User: The target is a MarR family DNA-binding transcriptional regulator from Erythrobacteraceae.

Target sequence: MDAMIGAKTNRLFKALQTAVEELGPNLPPRQLMALLLIAEADRVGSPIGVRDIDRALGDLPNGSASKLLKTMMHTEGPRKAGVANTVISERDPTDLRRYTLTLTPKGRQIVEKVLRHL

Starting minibinder: SAELERLKDELFDYLMGVLSGPERGLAVSDLMEAIAEGDKSEEDLLEMADNAVDDYLEDPSLSKAEVKRIARELVIAILKVRAQ

A model of the two together, with the target as the first chain:
């Protein structure tokens, strides 16, 4: 077996396994992708907007990026809802018609846990 | 232009005023940014406006059809001014 391919396969598997364990067994790939985009923007201090996520995820139905993000922002209901309370939005002080996204402490901790396998 | 920015403010303020819920700002922001970037067709922008109204209009005293009509007219006005 090619050891380099096996090592990469194992690291990716463990990262995805961790994501499923933390965020739920039915985690849509697009929610993980959105979380990672927000995490990178948050890390570099350049908050990302809803439209940036829409573009990065590709051919989504019109308005579906905001719906996808909505489920990640919920703070009410079951506290064990995996993606809930991982993202928060704020109005952009430089463009009052824009909202930007950052990670909550929960979201940051989960992303760090996932990325440690890579 | 000043007229373009005024129309964008009018659309934003209208939708934020008639729509409900803390997440409505994401939907309205998505629409406003799409208009500003210019990479979506008129048909797509009108559908985005319709979807925001479908998802976030909760006030029973307001006609969903009338709110959609007003939002659509503002989007179209913005696109006409932008094309100038």
């Amino acid at each position: 077996m090619d050891a380099m391919i096996g090592a990469k396969t194992n690291r990716l598997f463990k990262a995805l396994q961790t994501a499923v364990e933390e965020l739920g067994p039915n985690l849509p790939p697009r929610q993980l992708m959105a979380l990672l985009l927000i995490a990178e923007a948050d890390r570099v201090g350049s908050p990302i907007g809803v439209r940036d996520i829409d573009r990065a995820l590709g051919d989504l139905p019109n308005g579906s990026a905001s719906k996808l993000l909505k489920t990640m922002m919920h703070t009410e209901g079951p506290r064990k809802a995996g993606v809930a309370n991982t993202v928060i939005s704020e109005r952009d002080p430089t463009d009052l018609r824009r909202y930007t996204l950052t990670l909550t402490p929960k979201g940051r901790q989960i992303v760090e846990k996932v990325l440690r396998h890579l | 232009s000043a007229e373009l920015e005024r129309l964008k403010d009018e659309l934003f303020d209208y939708l934020m005023g008639v729509l409900s819920g803390p997440e409505r700002g994401l939907a309205v922001s998505d629409l406003m940014e799409a208009i500003a970037e210019g990479d979506k067709s008129e048909e797509d922008l009108l559908e985005m406006a319709d979807n925001a109204v479908d998802d976030y209009l909760e006030d029973p005293s307001l006609s969903k059809a009338e709110v959609k009509r007003i939002a659509r007219e503002l989007v179209i006005a913005i696109l006409k001014v932008r094309a100038q």

Advisor: All structures and changes in binding discussed here come from computation, not measurement.

User: The binder's Lys40, in a loop, hydrogen-bonds to the target's Asn62 and sits near the like charge of Arg51. What does K40H do?

Advisor: Predicted affinity is about unchanged, so the starting design remains the current lead. His40 hydrogen-bonds to Arg51 in place of Asn62, and Arg51's salt bridge shifts from the binder's Asp39 to Asp30. Any relief of repulsion may be offset by these trades.

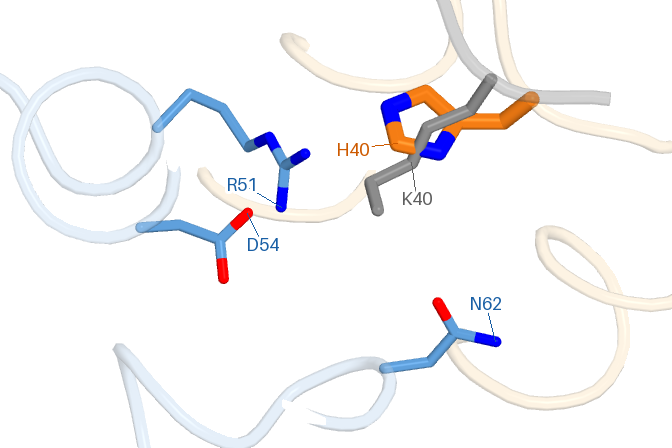
K40H is shown with the target's Arg51, Asp54 and Asn62, with the old side chain gray, the new one orange and target residues blue. In every panel, a dashed line is a polar contact in that particular model; the text goes by what most predictions agree on, which may be fewer bonds.

User: Glu23, in the binder's second helix, rests against the target's Lys70. What about E23Y?

Advisor: It is predicted to be tolerated, without benefit, and is not kept. Tyr23 packs against Lys70, Met73 and His74 and hydrogen-bonds to the Met73 backbone. Evidently, extra contacts need not make a better design.

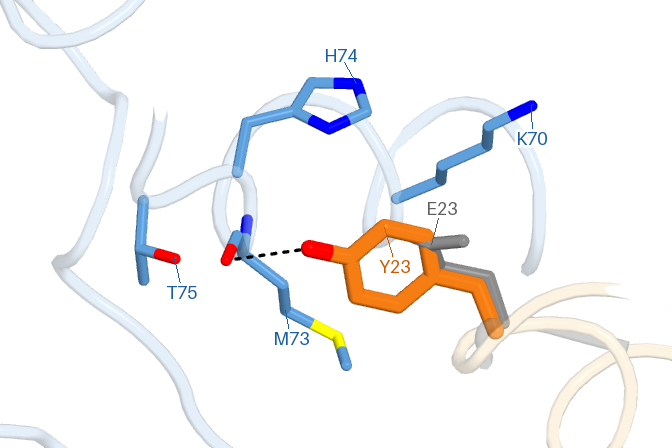
E23Y is shown with the target's Lys70, Met73, His74 and Thr75.

User: In the binder's first helix, Phe12 lies against the target's Arg91 and Arg97. How does F12V fare?

Advisor: It underperforms in silico and is dropped. The variant cannot be placed on the target with confidence, so its contacts are unknown. Valine is short and branches close to the backbone, so it may reach the arginines poorly or weaken the helix.

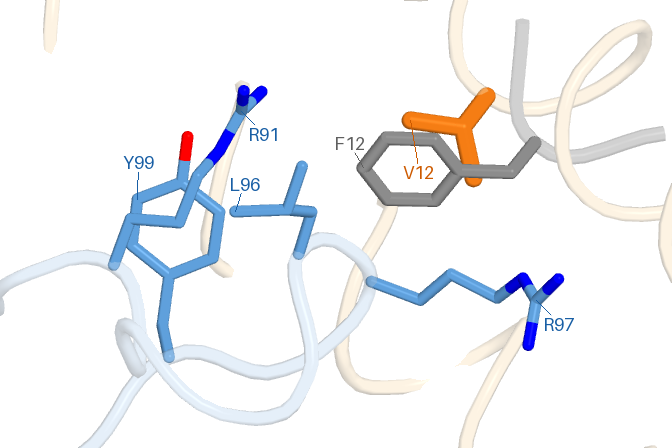
F12V is shown with the target's Arg91, Leu96, Arg97 and Tyr99.

User: The binder's Met32, in the second helix, also touches the target's Arg97. What happens with M32Y?

Advisor: Predicted affinity increases, and this variant becomes the current lead. Tyr32 still packs against Arg97, perhaps offering a broader surface than methionine. Elsewhere, the binder's Ser29 gains a hydrogen bond to the Arg97 backbone, Asp30 pairs with the target's Arg51, and Leu26 meets Ser66, while the binder's Glu5 and Lys8 lose touch with Arg97. The benefit could come from this wider adjustment.

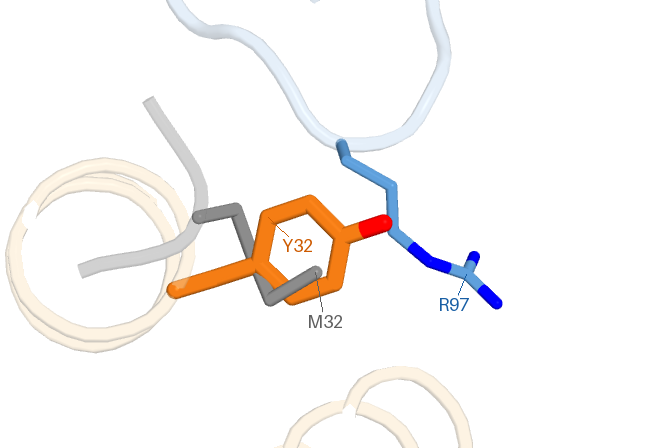
M32Y is shown with the target's Arg97.

User: In the current lead, Glu23 touches the target's Met73, and Tyr56, in the third helix, touches Lys70. What does E23A/Y56F do?

Advisor: The pair is computed to be favorable, and both mutations are carried forward. Ala23 packs against Lys70 and Met73, and Phe56 against Ser66 and Lys70. The binder's Glu5 regains its salt bridge with Arg97, though Ser29 loses its bond to that residue's backbone. Less polar side chains may suit methionine and the hydrocarbon stem of lysine, but neither mutation can be credited alone.

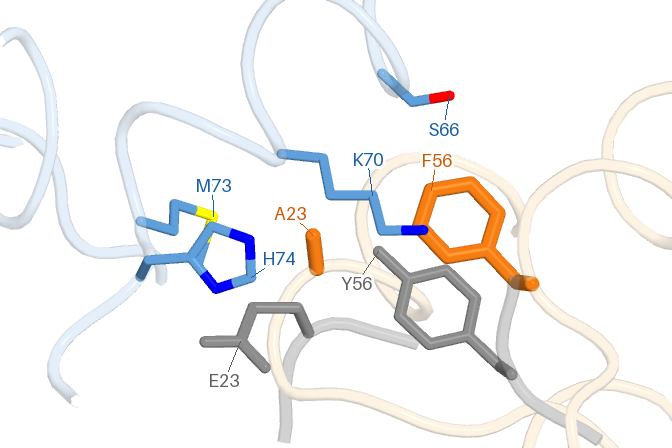
E23A/Y56F is shown with the target's Ser66, Lys70, Met73 and His74.

User: The binder's Phe12 now contacts the target's Arg91, Arg97 and Tyr99. How about F12Q?

Advisor: This variant outperforms the current lead in silico and replaces it. Gln12 packs only against Arg97, so the contacts alone do not explain the gain. A ring is apparently unnecessary here. Glutamine is longer, more polar and more comfortable in a helix than valine, which may account for their different outcomes.

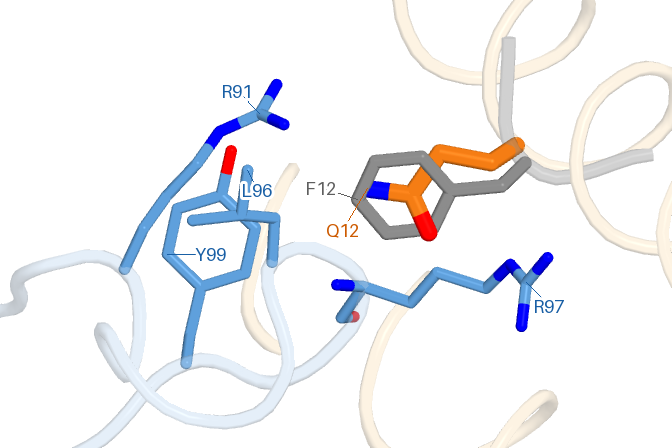
F12Q is shown with the target's Arg91, Leu96, Arg97 and Tyr99.

User: In the binder's second helix, Ala23 touches the target's Lys70, while Glu33 packs against Arg51 and Arg98 and forms a salt bridge with the latter. What is the effect of A23D/E33W?

Advisor: Predicted affinity decreases sharply, and neither mutation is kept. Asp23 touches Met73 instead of Lys70. Trp33 packs against Arg51 and Arg97 and hydrogen-bonds to the Arg97 backbone, but the Arg98 salt bridge is gone, as is the one between the binder's Glu5 and Arg97. Lost charge pairing and a carboxylate beside methionine are both plausible causes, and this variant cannot separate them.

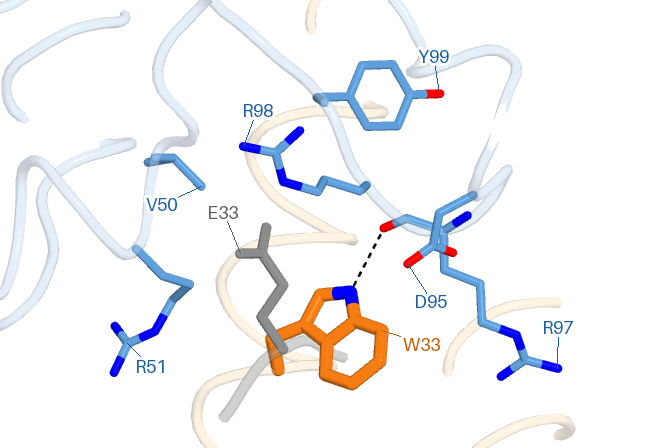
The E33W mutation is shown with the target's Val50, Arg51, Asp95, Arg97, Arg98 and Tyr99.

User: Ala52, in the binder's third helix, has no consistent contact with the target. What does A52I change?

Advisor: It is computed to be neutral, so alanine stays. Ile52 only grazes the target's Gly63, and the binder's Leu26 loses contact with Ser66. The larger side chain probably finds too little surface to matter.

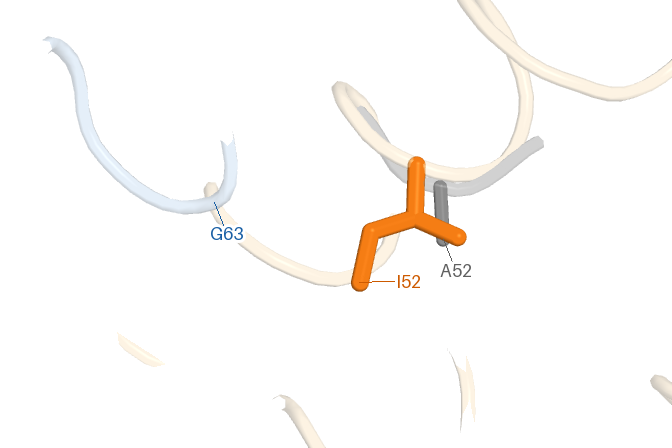
A52I is shown with the target's Gly63.

User: Met48, in the same helix, sits against Asn62 and Gly63 in a target loop. And M48L?

Advisor: The mutation is predicted to stabilize the complex and joins the current lead. Leu48 touches only Asn62. The binder's Glu47 gains a hydrogen bond to Asn62 and Asp39 a salt bridge with Arg51, although Leu26 leaves Ser66. The shorter, less flexible leucine may let nearby polar groups settle against the target.

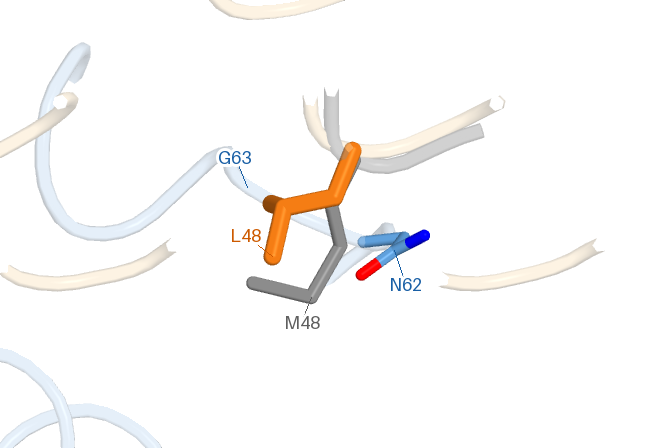
M48L is shown with the target's Asn62 and Gly63.

User: The binder's Pro22, in the loop before the second helix, leans on the target's Met73. How does P22L compare?

Advisor: Predicted affinity barely moves, and proline is retained. Leu22 makes only glancing contact with Met73, Thr75 and Ser89, probably too loose for its added hydrophobic surface to help.

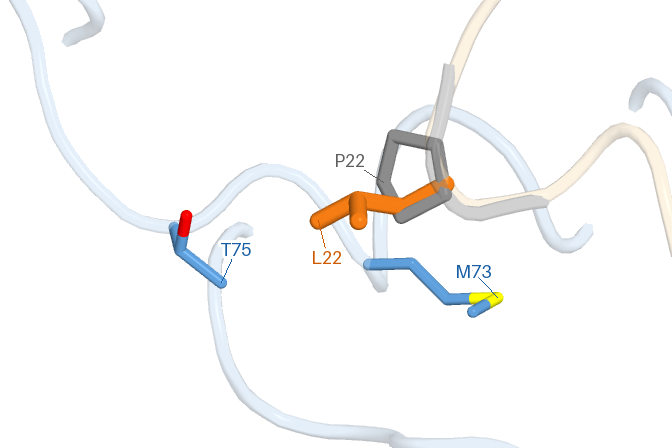
P22L is shown with the target's Met73 and Thr75.

User: Ser29, in the binder's second helix, packs against the target's Arg98 and Tyr99 and hydrogen-bonds to the Tyr99 backbone. What about S29V?

Advisor: It is predicted to be severely damaging and is discarded. Val29 still touches Tyr99, but the hydrogen bond and the Arg98 contact disappear. The binder's Pro22 and Leu26 also come away from Met73, and Leu26 from Ser89. Serine's small hydroxyl likely anchors the helix to the target's strand, whereas valine cannot make that bond and may push the helix away.

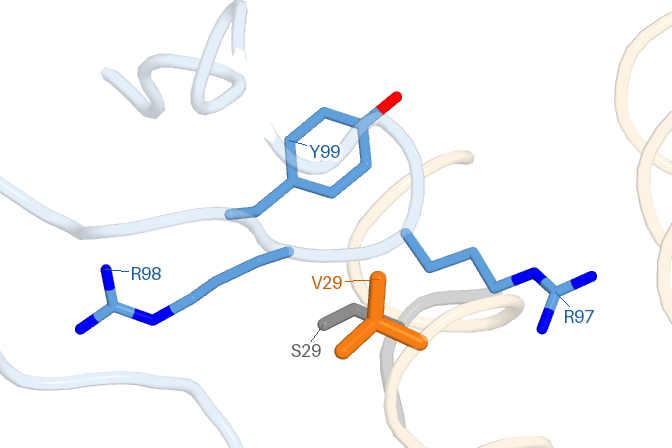
S29V is shown with the target's Arg97, Arg98 and Tyr99.

User: Along that helix, Leu26 packs against the target's Leu69, Met73, Ser89 and Leu101, and has a backbone hydrogen bond with Ser66. What does L26I do?

Advisor: The swap is predicted to be tolerated but brings no gain, so leucine stays. Ile26 keeps Met73, Ser89 and Leu101 and packs against Val50 and Ser66, but loses Leu69. The binder's Asp30 trades its Arg51 salt bridge for a hydrogen bond to Ser66. This largely hydrophobic patch seems to accept either shape.

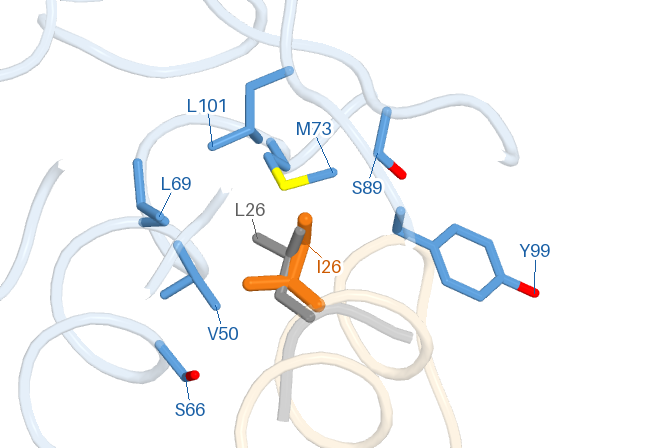
L26I is shown with the target's Val50, Ser66, Leu69, Met73, Ser89, Tyr99 and Leu101.

User: Asp55, in the binder's third helix, packs and forms a salt bridge with the target's Lys67, and has a backbone hydrogen bond with Lys70. How does D55T fare?

Advisor: It performs about equally in silico and is not adopted. Thr55 keeps the packing and the backbone bond but gives up the salt bridge. That charge pair may contribute little, as is common when water competes for both partners.

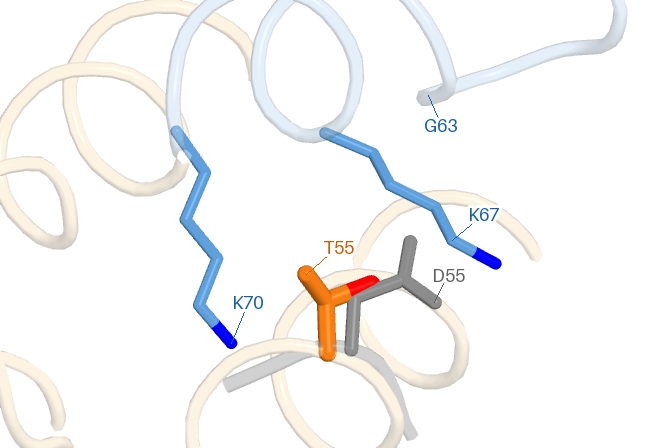
D55T is shown with the target's Gly63, Lys67 and Lys70.

User: The binder's Ala23 sits against the target's Lys70 and Met73. What happens with A23W?

Advisor: It is computed to be strongly unfavorable, and alanine remains. Trp23 adds contact with His74, but the binder's Pro22 loses Met73, and Leu26 loses Ser89 while picking up Val50. Since tyrosine is tolerated here in the starting design, size alone is an incomplete explanation. The wider double ring may displace its neighbors in this version of the binder.

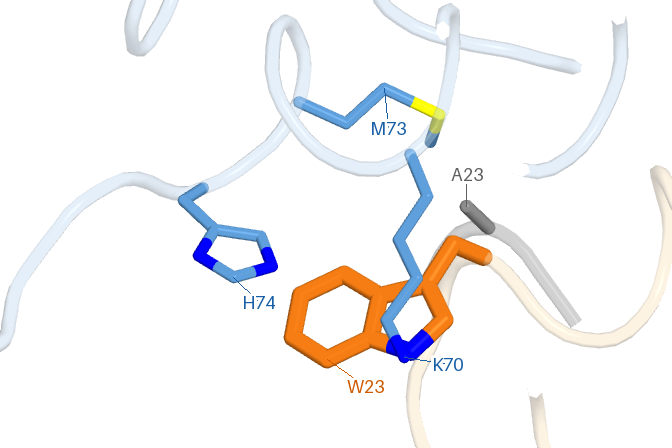
A23W is shown with the target's Lys70, Met73 and His74.

User: The binder's Tyr32 now packs against the target's Asp95 and Arg97 and hydrogen-bonds to Asp95. What about Y32Q?

Advisor: Predicted affinity holds roughly steady, and tyrosine is kept. Gln32 touches Arg97 but not Asp95, and the binder's Pro22 slips off Met73. Neither the ring nor the Asp95 bond appears essential. Why glutamine matches tyrosine when methionine falls short in an earlier design is unclear from the contacts.

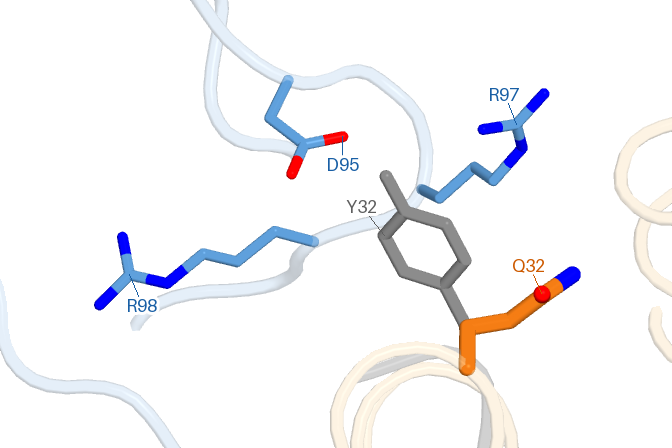
Y32Q is shown with the target's Asp95, Arg97 and Arg98.

User: The binder's Glu33 lies against the target's Arg51 and Arg98, with a salt bridge to Arg98. What does E33L do?

Advisor: It is predicted to destabilize the complex and is set aside. Leu33 packs against both arginines but cannot pair with their charges. The binder's Ser29 also stops packing against Arg98 and Tyr99, though Gln12 gains a hydrogen bond to the Leu96 backbone. Together with the Trp33 variant, this suggests that the negative charge matters here.

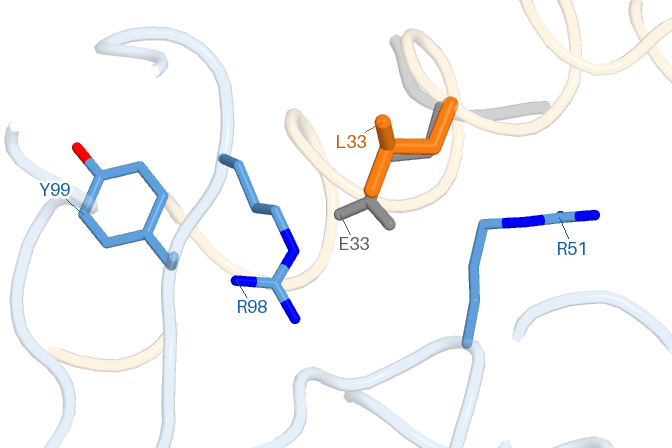
E33L is shown with the target's Arg51, Arg98 and Tyr99.

User: Which design comes out best overall?

Advisor: The one carrying F12Q/E23A/M32Y/M48L/Y56F. It far outperforms the starting design in silico, and its interface is modelled with confidence.

Final sequence: SAELERLKDELQDYLMGVLSGPARGLAVSDLYEAIAEGDKSEEDLLELADNAVDDFLEDPSLSKAEVKRIARELVIAILKVRAQ

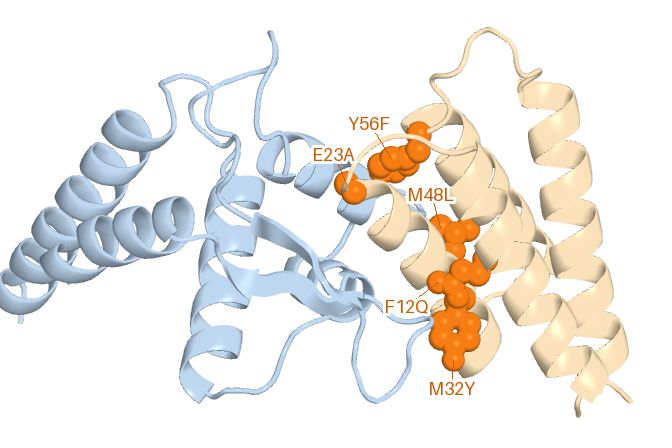
The whole final complex is shown with the target pale blue, the binder pale orange and the side chains that differ from the start as orange spheres.

User: What does this target want from a binder?

Advisor: The predictions favor a second helix with a small hydrogen-bonding serine at 29 against the target's Tyr99 backbone, glutamate at 33 beside Arg98, and leucine or isoleucine at 26 on the patch around Met73 and Leu101. The binder's Glu5, Asp9, Asp30, Glu37 and Asp39 form further salt bridges with the target's arginines, though their individual value is untested.

Near the target's Arg97, the predictions favor glutamine at binder position 12 and tyrosine or glutamine at 32. Leucine at 48 suits the Asn62 loop, and Ala23 with Phe56 suits the surface around Lys70. The mutations tried at 22, 40, 52 and 55 make little difference.

They argue against valine at 12 or 29, tryptophan at 23, and a hydrophobic replacement for Glu33.